The target is a bacterial acyl dehydratase, or possibly one domain of it, and the binder is a 115-residue nanobody.

Target sequence: MNVGDTRTLELPRISRTTLALYAGASGDHNPAHIDIDACREVGIDDVFAHGMLSMAYLGHLLTDWVPQNKIRSYSVRFAAVTPVNAEPTCRGTVVRVEGSLAHLDLTTTLPDGTVTLRGTAVVTT

Starting nanobody sequence: QLQLVESGGGLVQAGGSMRLSCAASRNFGYYVMGWHRQAPGKQRELVAKIELLETDYADSVKGRFTISRDNTKNTVYLQMNSLKVEDTAVYYCAARLLYSEDYYWGQGTQVTVSS

Structure prediction before any mutation:
Amino acid sequence: MNVGDTRTLELPRISRTTLALYAGASGDHNPAHIDIDACREVGIDDVFAHGMLSMAYLGHLLTDWVPQNKIRSYSVRFAAVTPVNAEPTCRGTVVRVEGSLAHLDLTTTLPDGTVTLRGTAVVTT
Amino acid sequence: QLQLVESGGGLVQAGGSMRLSCAASRNFGYYVMGWHRQAPGKQRELVAKIELLETDYADSVKGRFTISRDNTKNTVYLQMNSLKVEDTAVYYCAARLLYSEDYYWGQGTQVTVSS
């Protein structure tokens, strides 16, 4: 790995079916992810993705890029909501290499340029 | 950035009622909204929160305090009834994005309950 190396993962549409299945699998039954009528009662247009689902997709970019046993750390900050039917793009960039360690900056971005996640990872090369 | 402005604090006699308001600078549907309080020399504590349609309360205020919202005014309320001297504190409106540990805070409003 060299400084400036990049990896991109374009996600398929995060459908209502995806959110319903993830709610069941994760046990996160918050109505904000499931029930459009509940969302509209609080003045938002539609359901939105679980934060942990978005983190899992960004982690998938990382595990597609490097073997899981070489991932030393992965940390994410949630910056914005991911709406239902979004098509996010995950991106990783090598920003520093120190001996056997590469440091990665990670983002998830919506087509309109909104950054929804910002993360970092440390991997062994 | 979400901005929060509290109002409605002041002096009230024990047993009385008071309503606090928190005006948000924009729609807060994606946020957990809450009221926290800090008495002199004590740590800030959660009093009440509202997430979508669900509410939760500290045990010390259950049955006396009610959190509510008005989505058309981007405003959250704390109705405080049967006030006690122990409720004396600075009350802060707080917001955090779901799954975030990052809070936005108002400047606070003083509530003083006299015997």
């Amino acid at each position: 790995m060299n400084v400036g190396d990049t990896r991109t993962l374009e996600l398929p549409r995060i459908s209502r079916t995806t959110l319903a299945l993830y709610a069941g699998a994760s046990g996160d039954h918050n109505p904000a992810h499931i029930d459009i009528d509940a969302c509209r009662e609080v003045g938002i247009d539609d359901v939105f993705a679980h934060g942990m689902l978005s983190m899992a997709y960004l982690g998938h970019l990382l595990t597609d890029w490097v073997p899981q046993n070489k991932i030393r750390s992965y940390s994410v900050r949630f910056a914005a909501v991911t709406p239902v039917n979004a098509e996010p793009t995950c991106r990783g960039t090598v920003v520093r290499v120190e001996g056997s360690l590469a440091h990665l900056d990670l983002t998830t971005t919506l087509p309109d340029g909104t950054v929804t996640l910002r993360g970092t990872a440390v991997v062994t090369t | 950035q979400l901005q929060l402005v509290e109002s409605g604090g002041g002096l009230v006699q024990a047993g009385g009622s008071m309503r606090l308001s928190c005006a948000a600078s924009r729609n807060f549907g994606y946020y957990v909204m809450g009221w926290h309080r800090q008495a002199p020399g004590k740590q800030r504590e959660l009093v009440a929160k509202i997430e979508l349609l669900e509410t939760d309360y500290a045990d010390s205020v259950k049955g006396r305090f009610t959190i509510s919202r008005d989505n058309t005014k981007n405003t959250v309320y704390l109705q405080m009834n049967s006030l006690k001297v122990e409720d004396t504190a600075v009350y802060y409106c707080a917001a955090r994005l779901l799954y975030s540990e990052d809070y936005y805070w108002g400047q606070g409003t003083q509530v003083t309950v006299s015997s």

Residues are numbered sequentially along each chain, not by an antibody scheme. The site on the target includes a nonpolar surface formed by helix residues P31, A32, A38, C39 and V42 and loop residues I44, F48 and V81, along with a strand and loop running from R77 to A80. Its polar groups include D28, N30, H33, E41, H50 and the backbone of G51.

In the starting nanobody, Y30 of CDR1 lies against target I44, F48 and V81, while L52 and L53 of CDR2 meet the helical part of the site. In CDR3, L98 touches target F48 and Y99 hydrogen-bonds to target H33. Each variant is built on, and compared with, the best design so far, called the reference. All structures and effects come from comparing computationally predicted interfaces, and none is measured.

The first variant combines Y30N with L53R and is a poorer predicted binder than the starting design. In the reference, binder Y30 covers target I44, F48 and V81, and binder L53 rests on target A38 and E41. The variant cannot be placed reliably. Losing nonpolar surface may be the cause, but the two mutations cannot be told apart here.

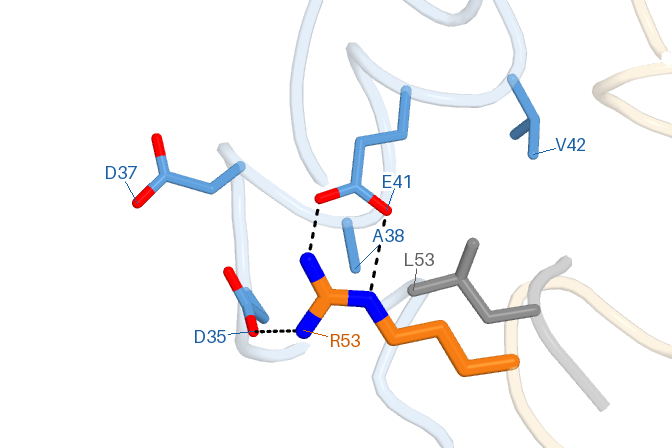
L53R near target A38, E41 and V42, with the old side chain in gray, the new one in orange and target residues in blue. Each close-up shows one of several predicted models, with close polar atoms joined by dashes; the text follows the consensus of the predictions, so the two can differ.

N27F with Y99H leaves the prediction about level. In CDR1, the phenylalanine settles against target V42, G43 and I44, where the asparagine only grazed the surface. In CDR3, the histidine gives up the tyrosine's hydrogen bond to target H33 and most of its packing. A gain and a loss may cancel, and neither mutation is kept.

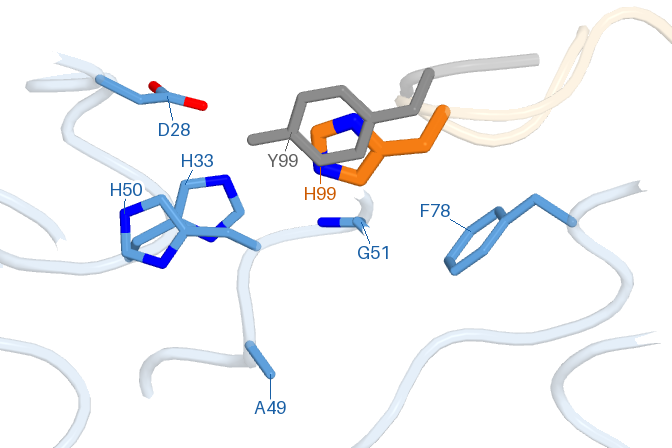
Y99H among target D28, H33, H50, G51 and F78.

Pairing L53R with Y99D gives a variant that comes out ahead in the prediction. Binder R53 still lies along target A38 and E41 and adds a salt bridge to E41. Binder D99 trades the hydrogen bond to target H33 for one to the backbone of target G51, although it sits close to the like charge of target D28. The new polar contacts plausibly outweigh that repulsion, but neither mutation can be credited alone. Both enter the reference.

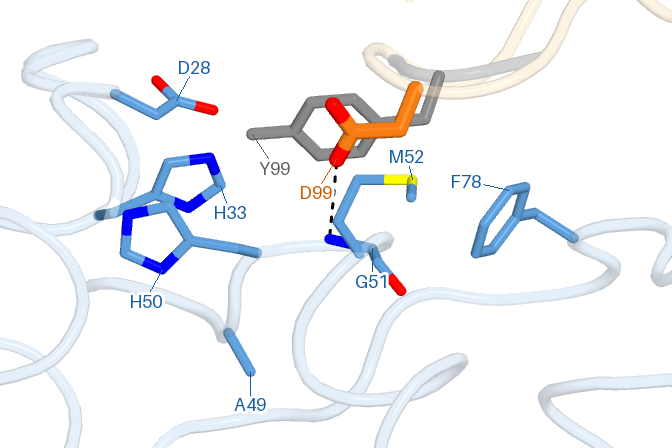
Y99D with target D28, H33, G51 and F78 around it.

With L97I and S100V, both in CDR3, the modelled interaction gets much weaker. Binder L97 had rested on target A79 and A80, and binder S100 had lightly touched target F78. Both replacements branch next to the backbone and might distort the loop, though there is no dependable structure of the variant to show this.

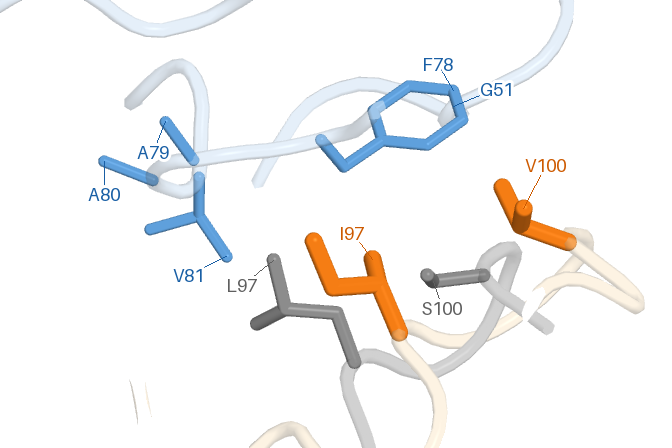
L97I and S100V beside target F78, A79, A80 and V81.

Y30L on its own is disfavored by the calculation. The leucine reaches the same target residues as the tyrosine, I44, F48 and V81, while binder L97 loses its contact with target A80. A smaller side chain may fill this patch less completely or support the neighboring CDR3 less well.

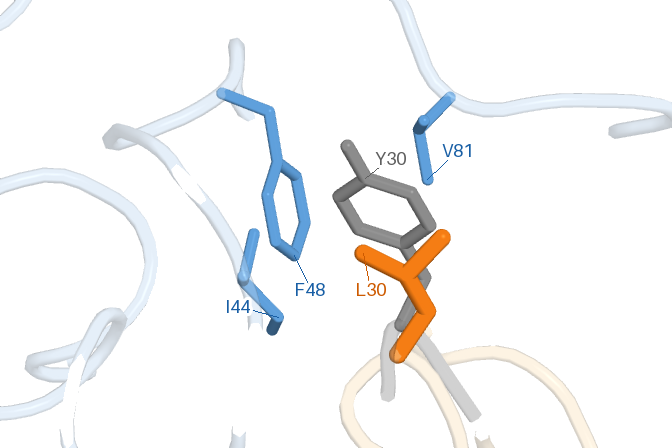
Y30L against target I44, F48 and V81.

The combination of Y30I and D102E makes no clear difference to predicted binding, and the reference stands. The isoleucine keeps contact with target I44 and V81 but misses F48. In CDR3, the longer glutamate forms a salt bridge with target R77, which the aspartate only leaned against. That charge pair may compensate for reduced packing in CDR1.

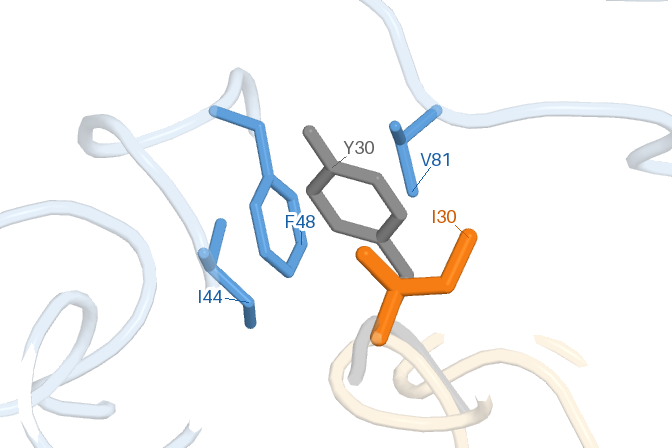
Y30I facing target I44, F48 and V81.

The L52E variant is predicted to bind far more weakly. Binder L52 sits on target A32, A38 and V42, and with glutamate there the complex has no well-defined arrangement. The likely cost is stripping water from a carboxylate next to nonpolar side chains that offer it no partner.

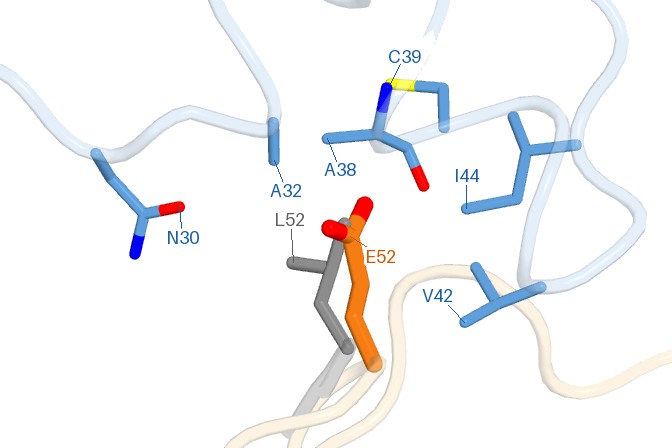
L52E, overlaid on the reference pose, near target A32, A38, C39 and V42.

D102G comes out behind in the prediction. Glycine loses the aspartate's contact with target R77 and makes no stable contact of its own. Elsewhere in CDR3, D99 gains a hydrogen bond to target H33 but stops packing against target G51. The missing side chain and a more flexible loop may both contribute.

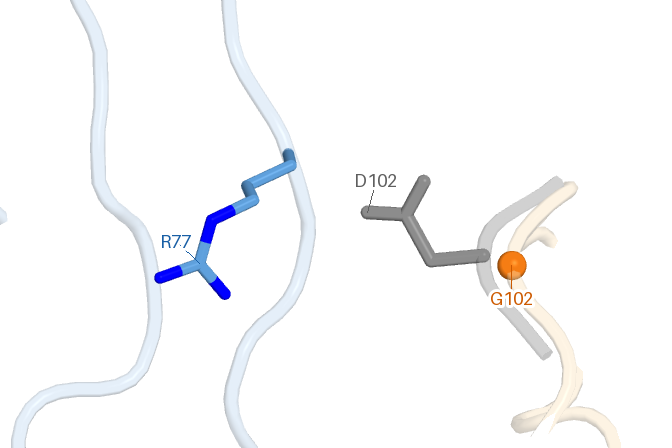
D102G next to target R77.

After R53N, the modelled interaction is about as strong as before. The asparagine replaces the arginine's salt bridge to target E41, and its packing against A38 and E41, with a hydrogen bond to E41. This suggests that a neutral donor can serve that carboxylate about as well as a positive charge. The reference keeps R53.

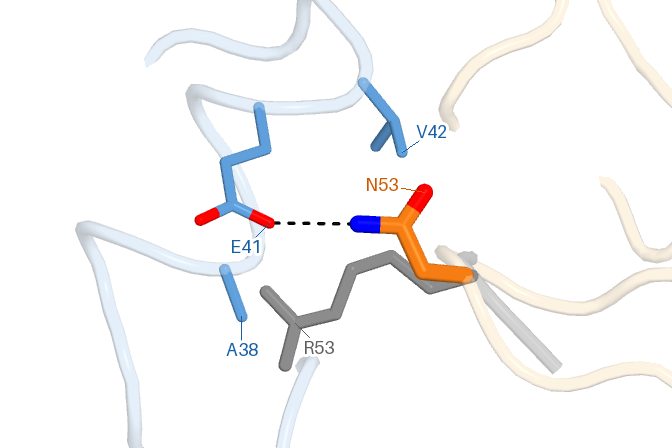
R53N alongside target A38, E41 and V42.

Y30F together with R53E makes a much poorer predicted binder, with no trustworthy placement on the target. Phenylalanine removes only the hydroxyl from the ring that covers target I44, F48 and V81, whereas glutamate puts a negative charge where the arginine paired with target E41. Repulsion is the more obvious explanation, but neither mutation is tested alone.

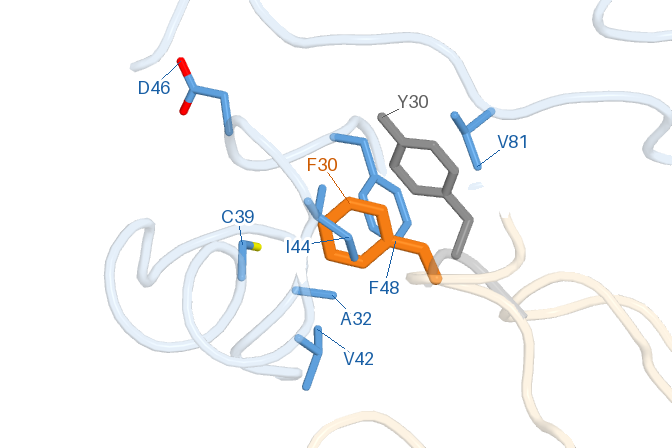
Y30F, superimposed on the reference pose, with target I44, F48 and V81.

G29R, in CDR1, is favored by the calculation and is carried forward. The glycine only brushed target V42 and I44, while the arginine packs against I44, probably through the nonpolar stem of its side chain, since no salt bridge appears. Binder D99 also gains a hydrogen bond to target H33, and binder framework residue N71 loses its packing against target V42, so part of the benefit may come from a small shift of the whole interface.

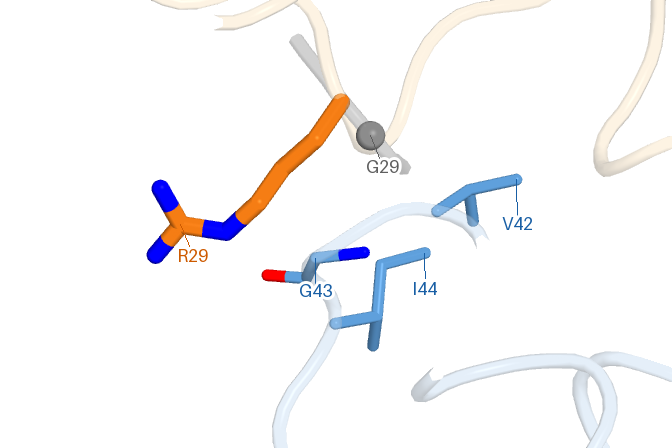
G29R beside target V42, G43 and I44.

Made alone on this new reference, L97I falls far behind in the prediction. Binder L97 now lies along target F78, A79 and A80, and the isoleucine variant yields no reliable complex. The two side chains are equal in size and similarly nonpolar, so the position of the branch appears to matter. This mutation could also account for the earlier result with S100V.

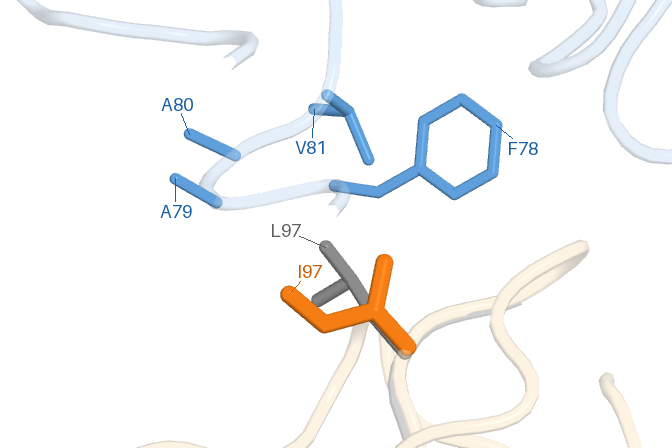
L97I along target F78, A79, A80 and V81.

E51R, in CDR2, is strongly disfavored by the calculation. The binder's glutamate accepts a hydrogen bond from target N30. Arginine is longer, oppositely charged and unable to act as the acceptor, so it may crowd this spot or unsettle CDR2. The variant's structure is too uncertain to distinguish these possibilities.

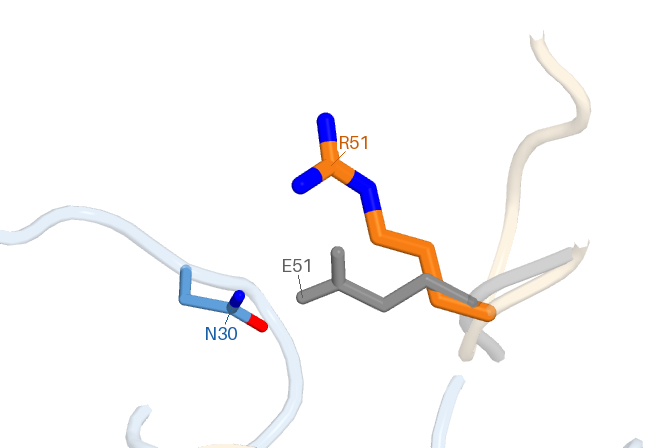
E51R, placed on the reference pose, near target N30.

When Y30H and L52I are introduced together, the modelled interaction gets weaker. The histidine retains the contacts with target I44, F48 and V81. The isoleucine touches target A32, A38 and V42, whereas the leucine in this reference touches P31 and A32. Binder R53 gains a salt bridge to target D35 but no longer packs against target E41. A more polar ring on the nonpolar patch may be responsible, though the changes in CDR2 could also matter.

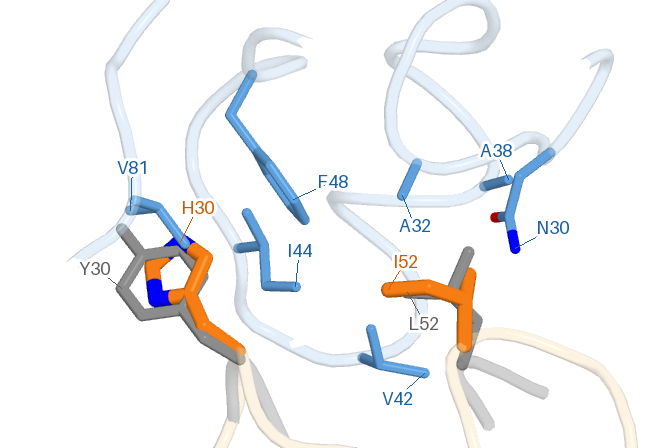
L52I and Y30H with target A32, A38, V42, I44, F48 and V81.

L97W is a far poorer predicted binder. The tryptophan still touches target F78 and A80 but exchanges A79 for V81, and binder D102 loses the salt bridge it makes with target R77 in the current reference. The bulky ring may push CDR3 out of position, so additional nonpolar surface seems to be of no use here.

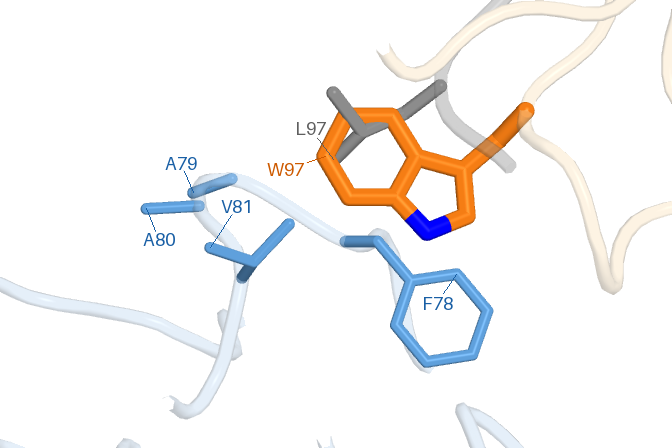
L97W over target F78, A79, A80 and V81.

With D99G, the nanobody is predicted to bind much more weakly, and its position on the target becomes uncertain. The aspartate had hydrogen-bonded to target H33 and to the backbone of target G51. Removing it relieves the like-charge contact with target D28, but that apparently counts for less than the lost bonds and the added freedom of the loop.

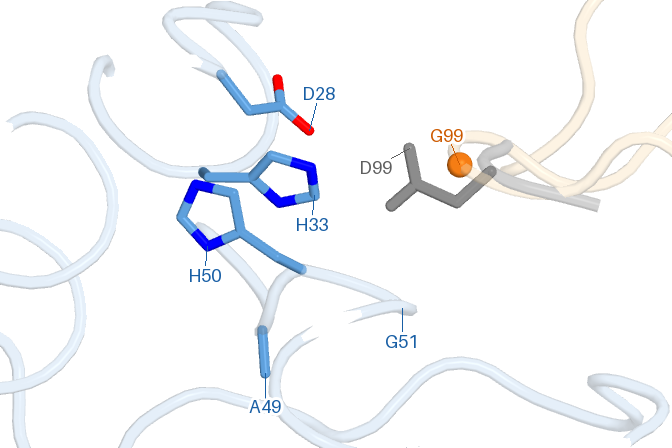
D99G near target D28, H33, H50 and G51.

Y30R comes out far behind in the prediction. It places a flexible, charged side chain where the aromatic ring covered target I44, F48 and V81, and no convincing complex results. Arginine suits neighboring binder position 29, but position 30 probably lies too deep in the nonpolar patch to accommodate a charge.

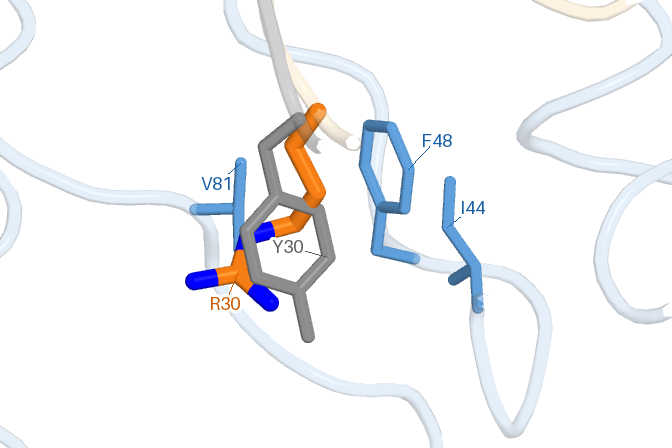
Y30R at target I44, F48 and V81.

D102G, repeated on the reference that now carries G29R, makes the modelled interaction much weaker. Here the aspartate forms a salt bridge with target R77, rather than simply touching it, and without it the binder finds no settled position. The loss of a more specific contact may explain why the penalty is larger than before.

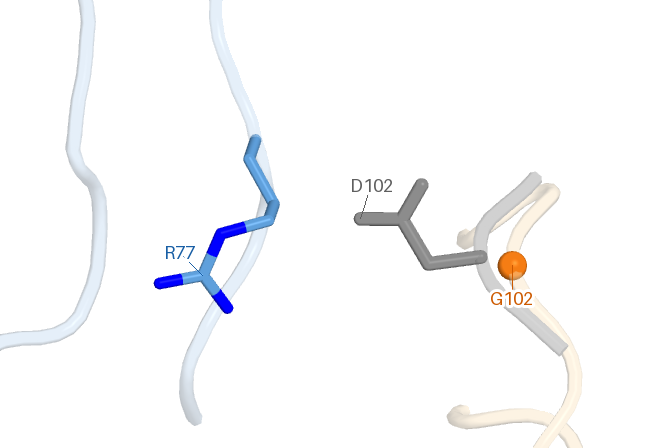
D102G opposite target R77.

The L52F variant is predicted to bind more tightly and becomes the reference. The phenylalanine keeps the leucine's contacts with target P31 and A32 and extends across A38, C39, V42 and I44, while binder R53 gains contact with target V42. Binder E51 loses its hydrogen bond to target N30, and binder L98 loses its packing against the same residue. Broader nonpolar coverage seems to outweigh these losses, which also suggests that the E51R penalty involves more than a missing hydrogen bond.

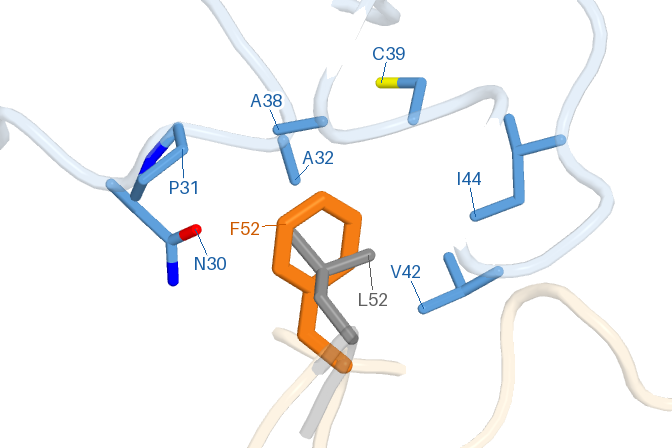
L52F among target P31, A32, A38, C39, V42 and I44.

This last reference is the best design overall and carries G29R, L52F, L53R and Y99D. It is a far better predicted binder than the starting nanobody, and its interface is modelled with moderate confidence.

Final nanobody sequence: QLQLVESGGGLVQAGGSMRLSCAASRNFRYYVMGWHRQAPGKQRELVAKIEFRETDYADSVKGRFTISRDNTKNTVYLQMNSLKVEDTAVYYCAARLLDSEDYYWGQGTQVTVSS

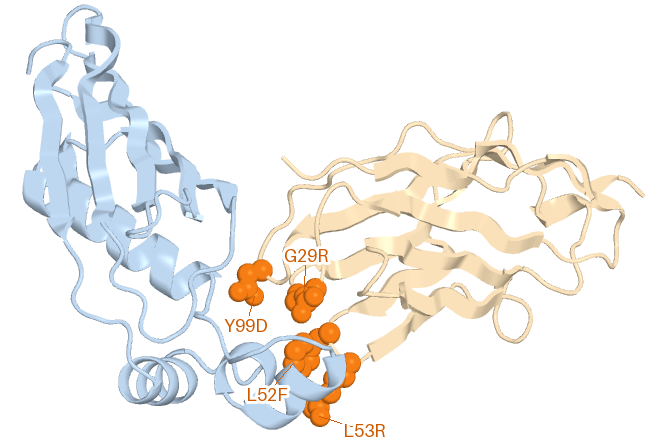
The final complex, with the target in pale blue, the binder in pale orange and the side chains that differ from the start as orange spheres.

The predictions favor a binder that covers the target's nonpolar surface with aromatic rings: tyrosine at binder position 30 over target I44, F48 and V81, and phenylalanine at position 52 over the region from target P31 to I44. Arginine at binder position 29 adds packing against target I44. Along target F78 to A80, the preference is for leucine at binder position 97, where shape appears to count for more than bulk.

Around these contacts, the calculation favors matched polar partners. Binder position 53 takes arginine or asparagine to meet target E41, aspartate at position 99 bonds to target H33 and the G51 backbone, and an acidic side chain at position 102 pairs with target R77. The changes to avoid, by the same predictions, are arginine at binder positions 30 or 51, glutamate at 52, isoleucine or tryptophan at 97, glycine at 99 or 102, and probably a negative charge at 53 facing target E41.